Stepwise mutation of a nanobody against an addiction module antidote protein

The target, an addiction module antidote protein, had the sequence MKKSVSYKDYLSKSLKDPSAAAEYLNAALEEGNEAFTLALKDVVKALGGSVSHIASQANLNRESLYKTLSVKGNPHLRGLNAIIKSLGLQLHITPRP

The starting nanobody, numbered sequentially along its chain, was QVQLVESGGGLVQAGGSLRLSCAASGSISRIFSMGWYRQAPGKERELVAAIRLRSGTPYYADSVKGRFTISRDNAKNTVYLQMNSLKPEDTAVYYCAANVVAQSGLYWGQGTQVTVSS

Here is the predicted structure of the unmutated complex.
């Protein structure tokens, strides 16, 4: 059993706060779509509680959800919205400066 | 790549204060949070404090709440750990660490020794 503080242990604790999760996702989106997709996977693991529940809300099985959230994944907008809402989060569009 | 450089460690008597600094360079736009871990001889490395860089929201381990304050200076890409009311139990190597968005693992500094004498 590992005894060290790992990236996943720290990150999981941080991302249980919905405001931290939103901040993380917004930062990742500024870097690009691939970073956003991977960050969403991290948030799903931390906030979702049950991956099966999130997958069901997005009309996916568990394996398909993880593939959708991989670097090669490309979620449909409806699926993305469903995942975001099931995590207690909301998408907003703001003008660029 | 992110590089982290700590400073501010040293020897101090119990009840004293120290301020640690950690300057970040490289791909700093991707850093989500920075913080401090410590490792005493024979013990596991433990999270002491962290700060989310965009919001400034801090986190503290229970063992340091009320005594340590983490802060950041956006212009210098630097975080600080103000350590007050130091105890011998705070003696450790203190490591700066950074979480990068959507990347596994932490970036680490080389560490700075803090020694608190009785």
């Amino acid at each position: 059993m590992k005894k060290s503080v790992s990236y996943k242990d720290y990150l999981s604790k941080s991302l249980k706060d919905p405001s931290a999760a939103a901040e993380y996702l917004n930062a990742a989106l500024e870097e690009g779509n691939e970073a956003f997709t991977l960050a969403l996977k991290d948030v799903v693991k931390a906030l979702g509680g049950s991956v099966s529940h999130i997958a069901s809300q997005a009309n996916l099985n568990r394996e398909s959800l993880y593939k959708t959230l991989s670097v090669k994944g490309n979620p449909h907008l409806r699926g993305l919205n469903a995942i975001i809402k099931s995590l207690g989060l909301q998408l907003h569009i703001t003008p660029r400066p | 790549q992110v590089q982290l450089v700590e400073s501010g460690g040293g020897l101090v008597q119990a009840g004293g204060s120290l301020r640690l600094s950690c300057a970040a360079s490289g791909s700093i736009s991707r850093i989500f949070s920075m913080g401090w871990y410590r490792q005493a001889p024979g013990k596991e490395r433990e999270l002491v404090a962290a700060i989310r860089l965009r919001s400034g929201t801090p986190y503290y381990a229970d063992s340091v709440k009320g005594r340590f304050t983490i802060s950041r200076d956006n212009a210098k890409n630097t975080v600080y750990l103000q350590m007050n009311s130091l105890k011998p139990e705070d003696t450790a190597v203190y490591y700066c660490a950074a979480n990068v968005v959507a990347q596994s693992g932490l970036y680490w500094g080389q560490g700075t020794q803090v020694t608190v004498s009785s």

All structures and changes in binding were computational predictions, and none was confirmed by measurement.

The first step put tyrosine in place of Arg54 in the binder's CDR2, and isoleucine in place of Val101 and asparagine in place of Gln103 in CDR3. On the target, Arg54 had touched Glu23 and Ala27 and formed a salt bridge with Glu30, while Val101 had lain against Tyr24, Ala27 and Ala28; Gln103 had no stable partner. According to the prediction, these mutations made the binder worse at holding the target. Tyr54 retained only packing against Glu23, whereas Ile101 kept valine's partners and Asn103 grazed target Asp42. No single cause was isolated, and the starting design remained the template.

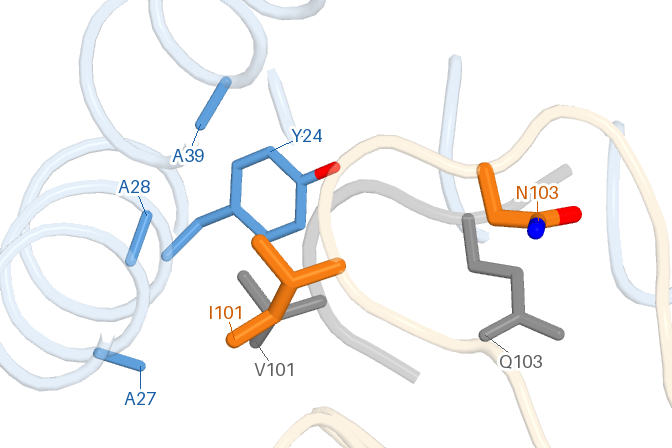
Ile101 and Asn103 near target Tyr24, Ala27, Ala28 and Ala39, with old side chains gray, new ones orange and target residues blue. The close-ups each come from a single predicted structure, whose polar contacts are dashed; some don't hold up in repeat predictions, and the text doesn't count them.

The second step placed glutamine at Arg52 (CDR2), leucine at Gly105 and methionine at Leu106 (both CDR3). Arg52 had contacted target Ser19 and Ala20 and paired with Glu23; the other two had touched target Tyr7, the glycine only faintly. With these mutations, the modelled binder held the target less firmly. It could not be placed reliably, so new contacts were unknown.

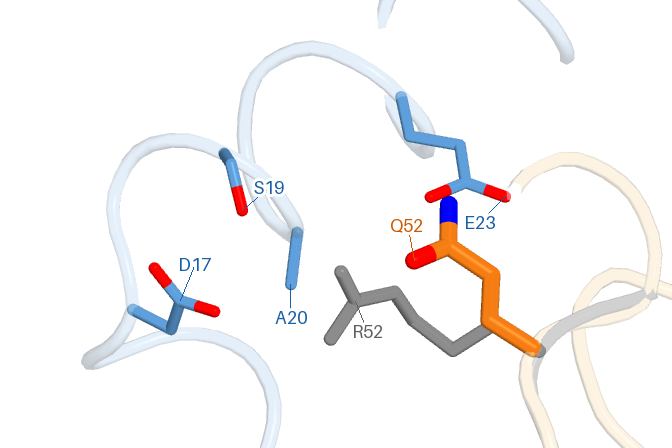
Glutamine in place of Arg52, overlaid on the template's pose near target Asp17, Ser19, Ala20 and Glu23.

Lysine next replaced Arg30 (CDR1), which had rested on target Glu31. Arginine replaced Ser55 (CDR2), a hydrogen-bond partner of target Glu23, and tyrosine replaced Ala102 (CDR3), which had met target Tyr24 and Ala35. In this variant, the predicted hold was much weaker. No dependable pose emerged, perhaps because two small interface residues had become bulky.

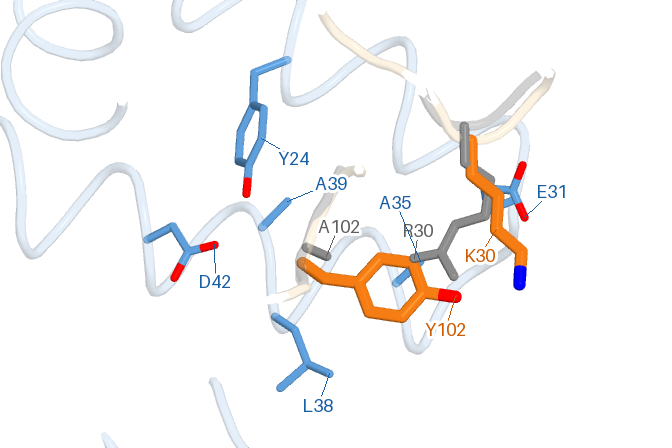
Tyr102 and Lys30 with target Tyr24, Glu31, Ala35 and Leu38.

The fourth step put threonine in place of Ser29 and glutamate in place of Arg30, both CDR1 contacts of target Glu31, with isoleucine at Arg54 and leucine at Ser55, both hydrogen-bonded to target Glu23. Taken together, these appeared in the model to disfavor binding strongly. The pose was uncertain, but added negative charge and nonpolar side chains plausibly suited this acidic surface poorly.

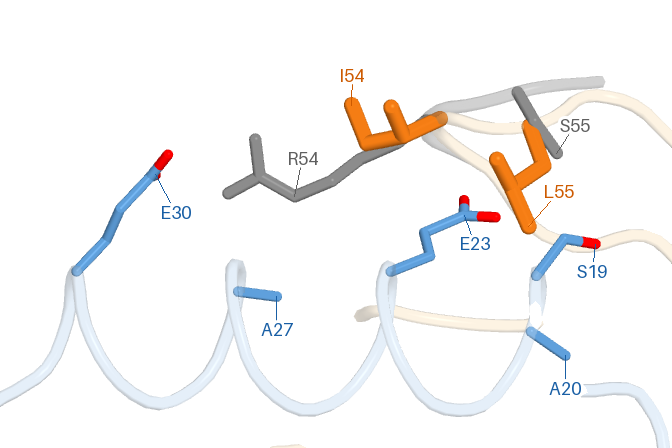
Ile54 and Leu55 overlaid on the template's pose near target Glu23, Ala27 and Glu30.

The fifth step put proline in place of Leu106, which had leaned on target Tyr7. With proline in the binder, predicted affinity held. Its ring still met Tyr7, and framework Leu47 reached target Val5, suggesting that a compact nonpolar residue sufficed here. The template was unchanged.

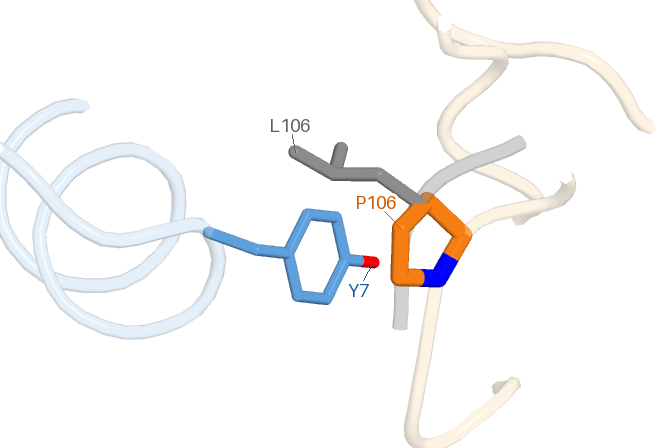
Proline in place of Leu106 beside target Tyr7.

The sixth step placed methionine at Phe32 (CDR1), alanine at Ser55, phenylalanine at Val100 (CDR3) and isoleucine at Val101. Phe32 had lain against target Glu23 and Tyr24, Ser55 against Glu23, and Val101 against Tyr24, Ala27 and Ala28; Val100 had no lasting contact. According to the prediction, the binder became far worse at holding the target. No trustworthy pose resulted, and losing the aromatic ring or the serine hydroxyl may have contributed.

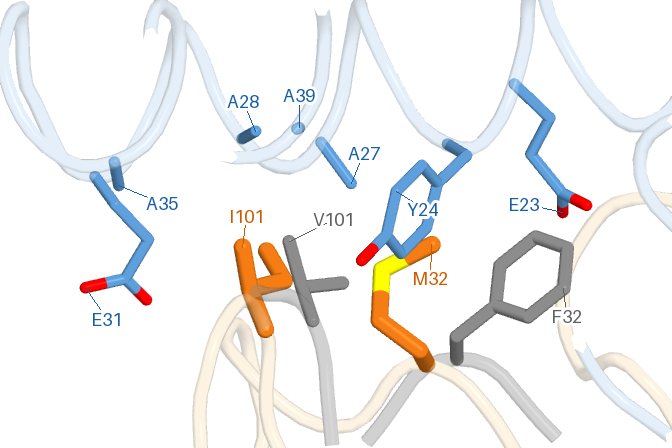
Ile101 and Met32 with target Glu23, Tyr24, Ala27 and Ala28.

In CDR3, serine then replaced Asn99 and isoleucine replaced Gly105, both neighbors of target Tyr7, while leucine replaced Val101 over target Tyr24, Ala27 and Ala28. With these mutations, the modelled binder held the target less firmly. Its placement was unresolved, although all three variants enlarging Val101 had now fared worse, hinting at limited room.

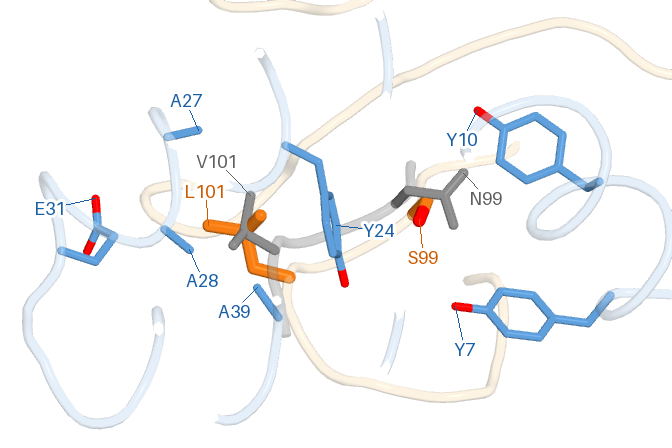
Leu101 and Ser99 with target Tyr7, Tyr10, Tyr24, Ala27 and Ala28.

The eighth step put alanine in place of Ser33 (CDR1), which had only brushed target Tyr10. In this variant, the predicted hold was stronger, and it became the template. Ala33 touched Tyr10 just as lightly, so the contacts did not explain the gain, though shedding a hydroxyl beside an aromatic ring may have helped.

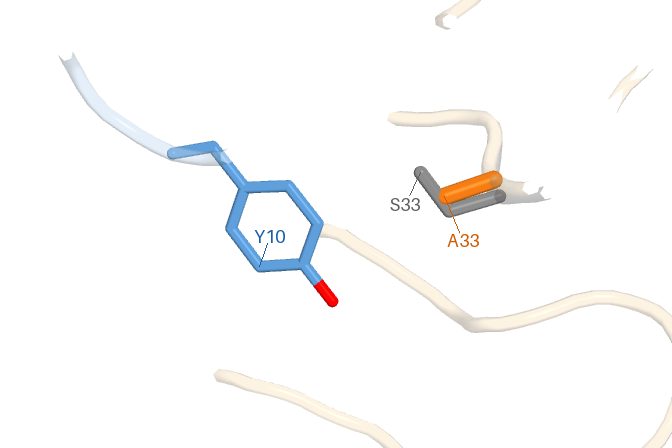
Alanine in place of Ser33 beside target Tyr10.

Threonine was then tried in place of Ala33, beside target Tyr10, with serine at Gly105 and arginine at Tyr107, CDR3 positions then lacking stable contacts. Taken together, these appeared in the model to disfavor binding. The binder shifted, Ser105 grazed target Tyr7 and framework Glu46 met target Ser4. Thr33 still only brushed Tyr10, but its restored hydroxyl may have been unwelcome.

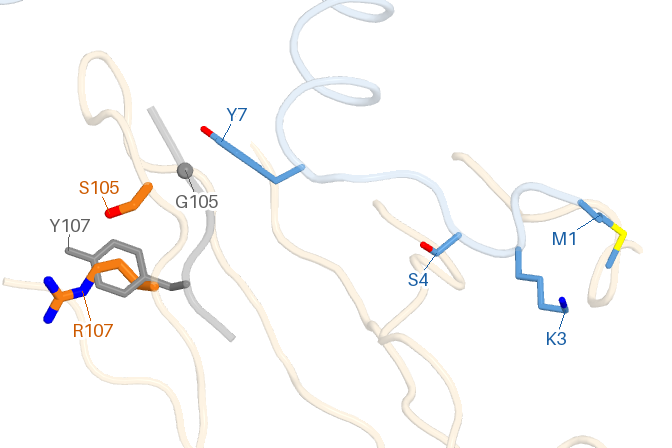
Ser105 and Arg107 with target Met1, Lys3, Ser4 and Tyr7.

The tenth step altered CDR2, with isoleucine at Ala50 and aspartate at Tyr59, both contacts of target Tyr10, and lysine at Arg52, the partner of target Glu23. With these in the binder, predicted affinity fell. Ile50 still met Tyr10, but Asp59 and framework Leu47 did not, Lys52 formed no salt bridge, and Phe32 left target Leu11. Poorer enclosure of Tyr10 was a plausible cause.

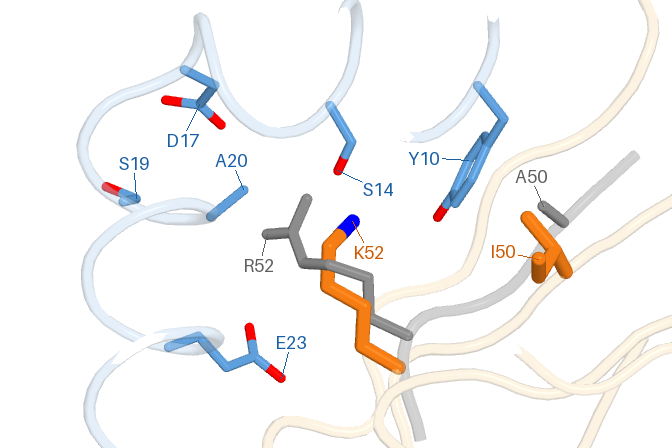
Lys52 and Ile50 with target Tyr10, Ala20 and Glu23.

The eleventh step placed histidine at Leu53 (CDR2), alanine at Ser55, asparagine at Ala102 and leucine at Ser104 (CDR3). Leu53 had grazed target Glu23 and Ser55 had bonded to it; Ala102 had met target Tyr24, Ala35 and Leu38, and Ser104 nothing consistently. According to the prediction, the binder became far worse at holding the target. The pose was unreliable, but asparagine may have been too large or polar for the site of Ala102.

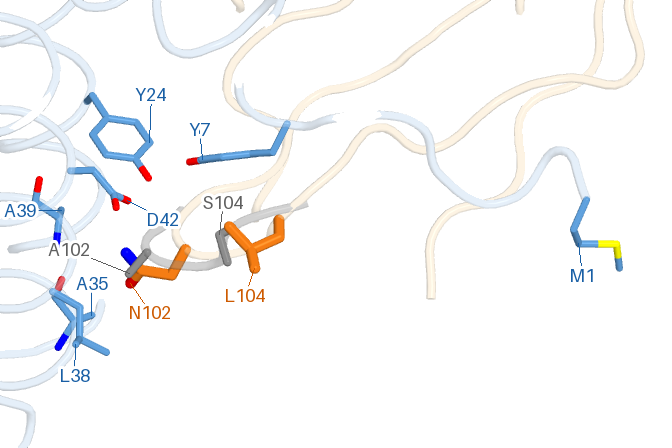
Asn102 and Leu104 with target Tyr7, Tyr24, Ala35 and Leu38.

Threonine next replaced Arg52, which had contacted target Ala20 and Glu23, while methionine and serine replaced the unengaged Ser104 and Gly105. With these mutations, the modelled binder held the target much less firmly. No credible pose was found; threonine was perhaps too short to cover the surface arginine had reached.

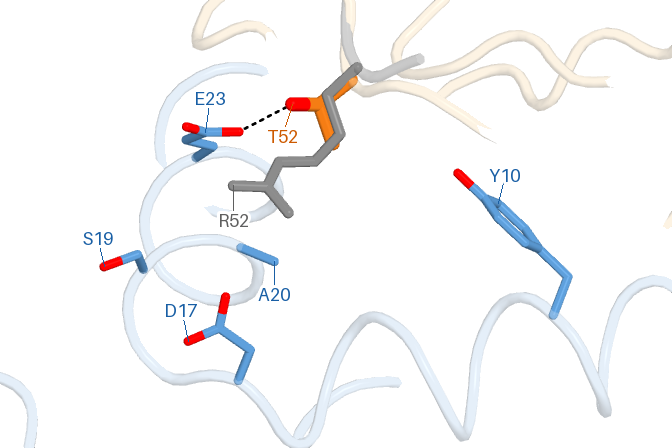
Threonine in place of Arg52 near target Tyr10, Asp17, Ala20 and Glu23.

The thirteenth step put alanine in place of Arg30, by then salt-bridged to target Glu31, isoleucine in place of Asn99, which had skimmed target Tyr10 and Leu11, and serine in place of the unengaged Gly105. In this variant, the predicted hold was stronger, and all three were carried forward. In a shifted pose, Ile99 packed against target Tyr7, Tyr10 and Leu11, Ala30 still touched Glu31, and Ser105 stayed free. Leu47 also reached target Val5, and Arg52 paired with target Asp17. Filling the hydrophobic patch seemed the likeliest benefit, although Ile99 was not tested alone.

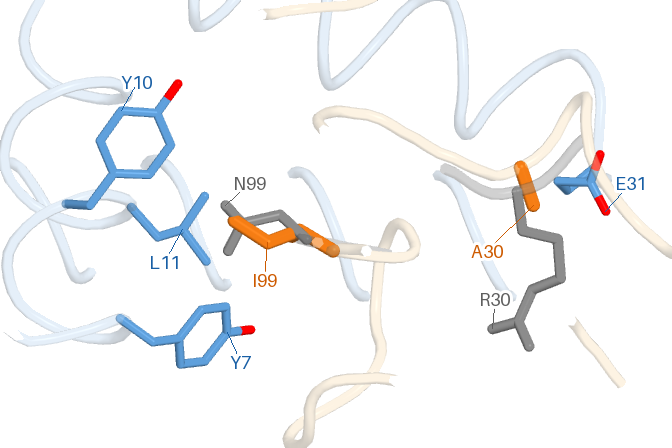
Ile99 and Ala30 with target Tyr7, Tyr10, Leu11 and Glu31.

Tyrosine was then placed at Arg52, the partner of target Asp17 and Glu23, isoleucine at Leu53, near Glu23, and proline at Leu106, on target Tyr7. Taken together, these appeared binding-neutral in the model and were not retained. Tyr52 packed against target Tyr10, Ser14 and Ala20 and hydrogen-bonded to Ser14, possibly offsetting the lost salt bridges. Ile53 and Pro106 kept their predecessors' contacts.

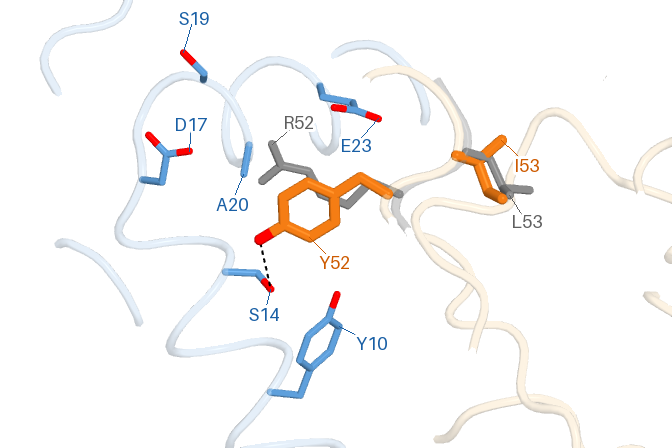
Tyr52 and Ile53 with target Tyr10, Ser14, Ala20 and Glu23.

The fifteenth step put glutamine in place of Arg54, which had contacted target Glu23, Ala27 and Glu30. With glutamine in the binder, predicted affinity held, and the template stood. Gln54 touched only Glu23, the backbone hydrogen bonds of positions 54 and 55 lapsed, and Phe32 gained target Ala20. The salt bridge to Glu30 thus seemed dispensable.

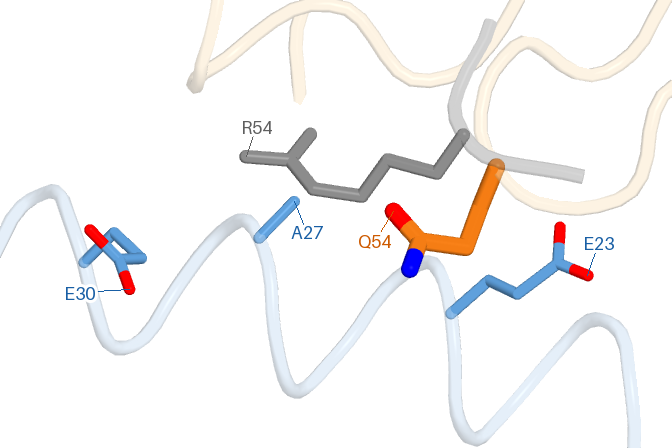
Glutamine in place of Arg54 near target Glu23, Ala27 and Glu30.

The sixteenth step placed arginine at Ala30, beside target Glu31; aspartate at Ile99, on target Tyr7, Tyr10 and Leu11; glutamate at Ser104, near Tyr7; and tyrosine at the free Ser105. According to the prediction, the binder became far worse at holding the target. Arg30 paired with Glu31, and Asp99 with target Lys3 while hydrogen-bonding to Tyr7. However, Asp99 abandoned Tyr10 and Leu11, and Ser29 and framework Tyr37 lost their hydrogen bonds. New charge pairs apparently could not replace the hydrophobic packing.

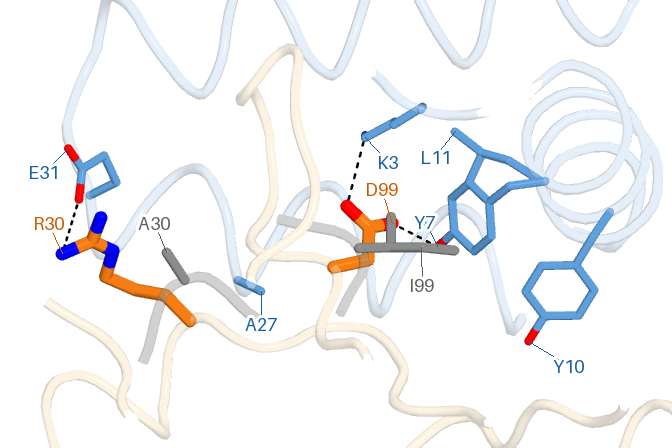
Asp99 and Arg30 with target Lys3, Tyr7, Tyr10, Leu11 and Glu31.

Aspartate next replaced Ser29, hydrogen-bonded to target Glu31, and isoleucine replaced Leu53, near target Glu23. Valine replaced both Ile99, on the hydrophobic patch, and Leu106, on target Tyr7. With these mutations, the modelled binder held the target less firmly. The pose moved, Val99 reached only target Tyr10, and Tyr37 left Tyr7, though Val106 stayed on it. Thinner packing and repulsion between Asp29 and Glu31 were both plausible causes.

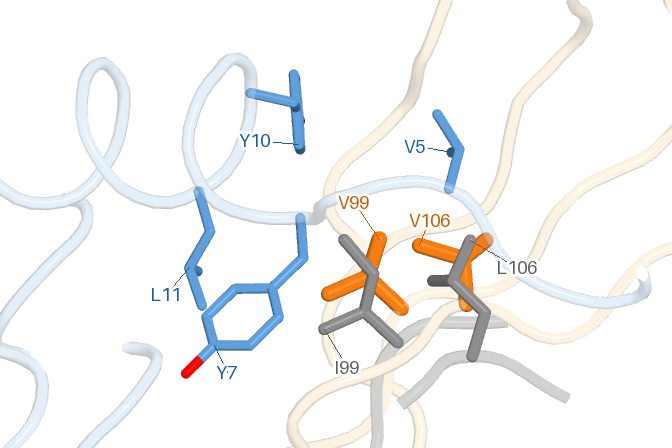
Val99 and Val106 with target Val5, Tyr7, Tyr10 and Leu11.

The eighteenth step placed lysine at Ser29 and Arg54, partners of target Glu31 and Glu30 respectively, leucine at Tyr59, on target Tyr10, and arginine at Leu106, on target Tyr7. In this variant, the predicted hold was weaker. The binder shifted, neither lysine formed a salt bridge, and Leu59 stayed on Tyr10. Arg106 bonded to the backbone of Tyr7 while Tyr37 ceased to. Losing the hydrogen bond of Ser29 may again have mattered.

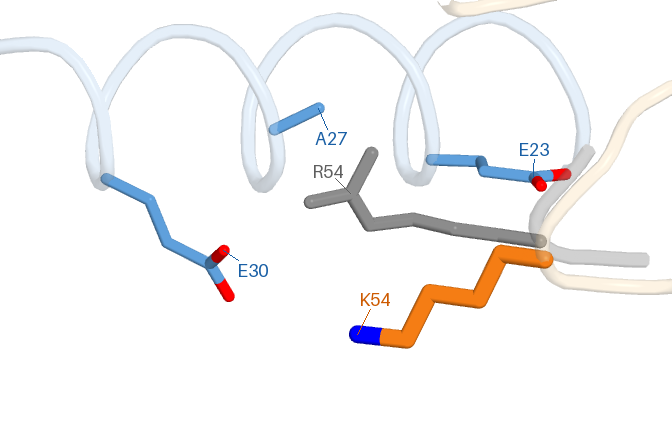
Lysine in place of Arg54 near target Glu23, Ala27 and Glu30.

The nineteenth step put isoleucine in place of Leu53 and glutamine in place of Arg54, both beside target Glu23, with aspartate at Ser104 and proline at Leu106, both beside target Tyr7. Taken together, these appeared in the model to favor binding, and all were kept. Ile53 lost contact, Gln54 touched only Glu23, Asp104 grazed Tyr7 and Pro106 rested on it. Phe32 gained target Ala20 and Ala33 settled against target Tyr10, while Arg52 and Ser55 loosened around Glu23. Since Gln54 and Pro106 had each been neutral alone, the gain may have come from the other mutations or the combination; the contacts did not settle it.

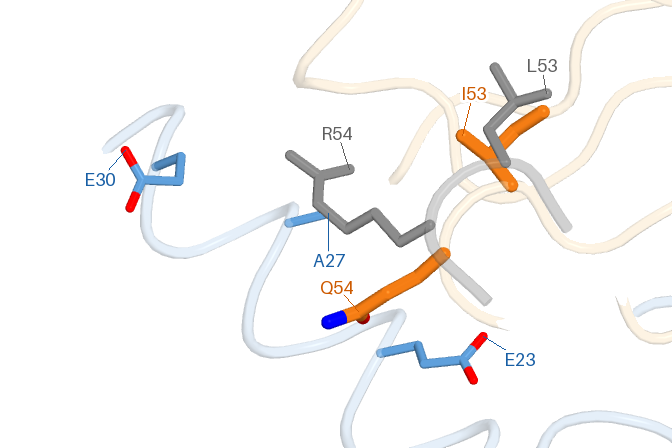
Gln54 and Ile53 near target Glu23, Ala27 and Glu30.

This variant was the best overall and was predicted to bind far better than the starting design, although its interface was modelled with only moderate confidence. Its sequence was QVQLVESGGGLVQAGGSLRLSCAASGSISAIFAMGWYRQAPGKERELVAAIRIQSGTPYYADSVKGRFTISRDNAKNTVYLQMNSLKPEDTAVYYCAAIVVAQDSPYWGQGTQVTVSS

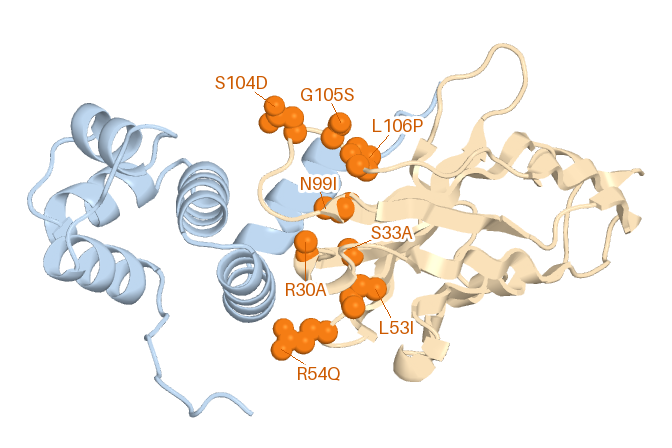
The final complex, with the target pale blue, the binder pale orange and side chains differing from the start as orange spheres.

Overall, the predictions favored nonpolar cover for target Tyr7, Tyr10 and Leu11, supplied by binder Ile99, Phe32, Ala33, Pro106, Tyr37, Leu47, Ala50 and Tyr59. They favored keeping Val101 and Ala102 small against the target helices bearing Tyr24, Ala27, Ala28, Ala35 and Leu38. Along the acidic surface, the preferred binder residues were hydrogen-bonding serines at 29 and 55, facing target Glu31 and Glu23, and a far-reaching arginine or tyrosine at 52, whereas the arginines at 30 and 54 were expendable. Although mostly inferred from combined mutations, the changes to avoid were a shorter or charged residue at 99, added bulk at 101 or 102, replacement of either serine, and negative charge beside target Glu31.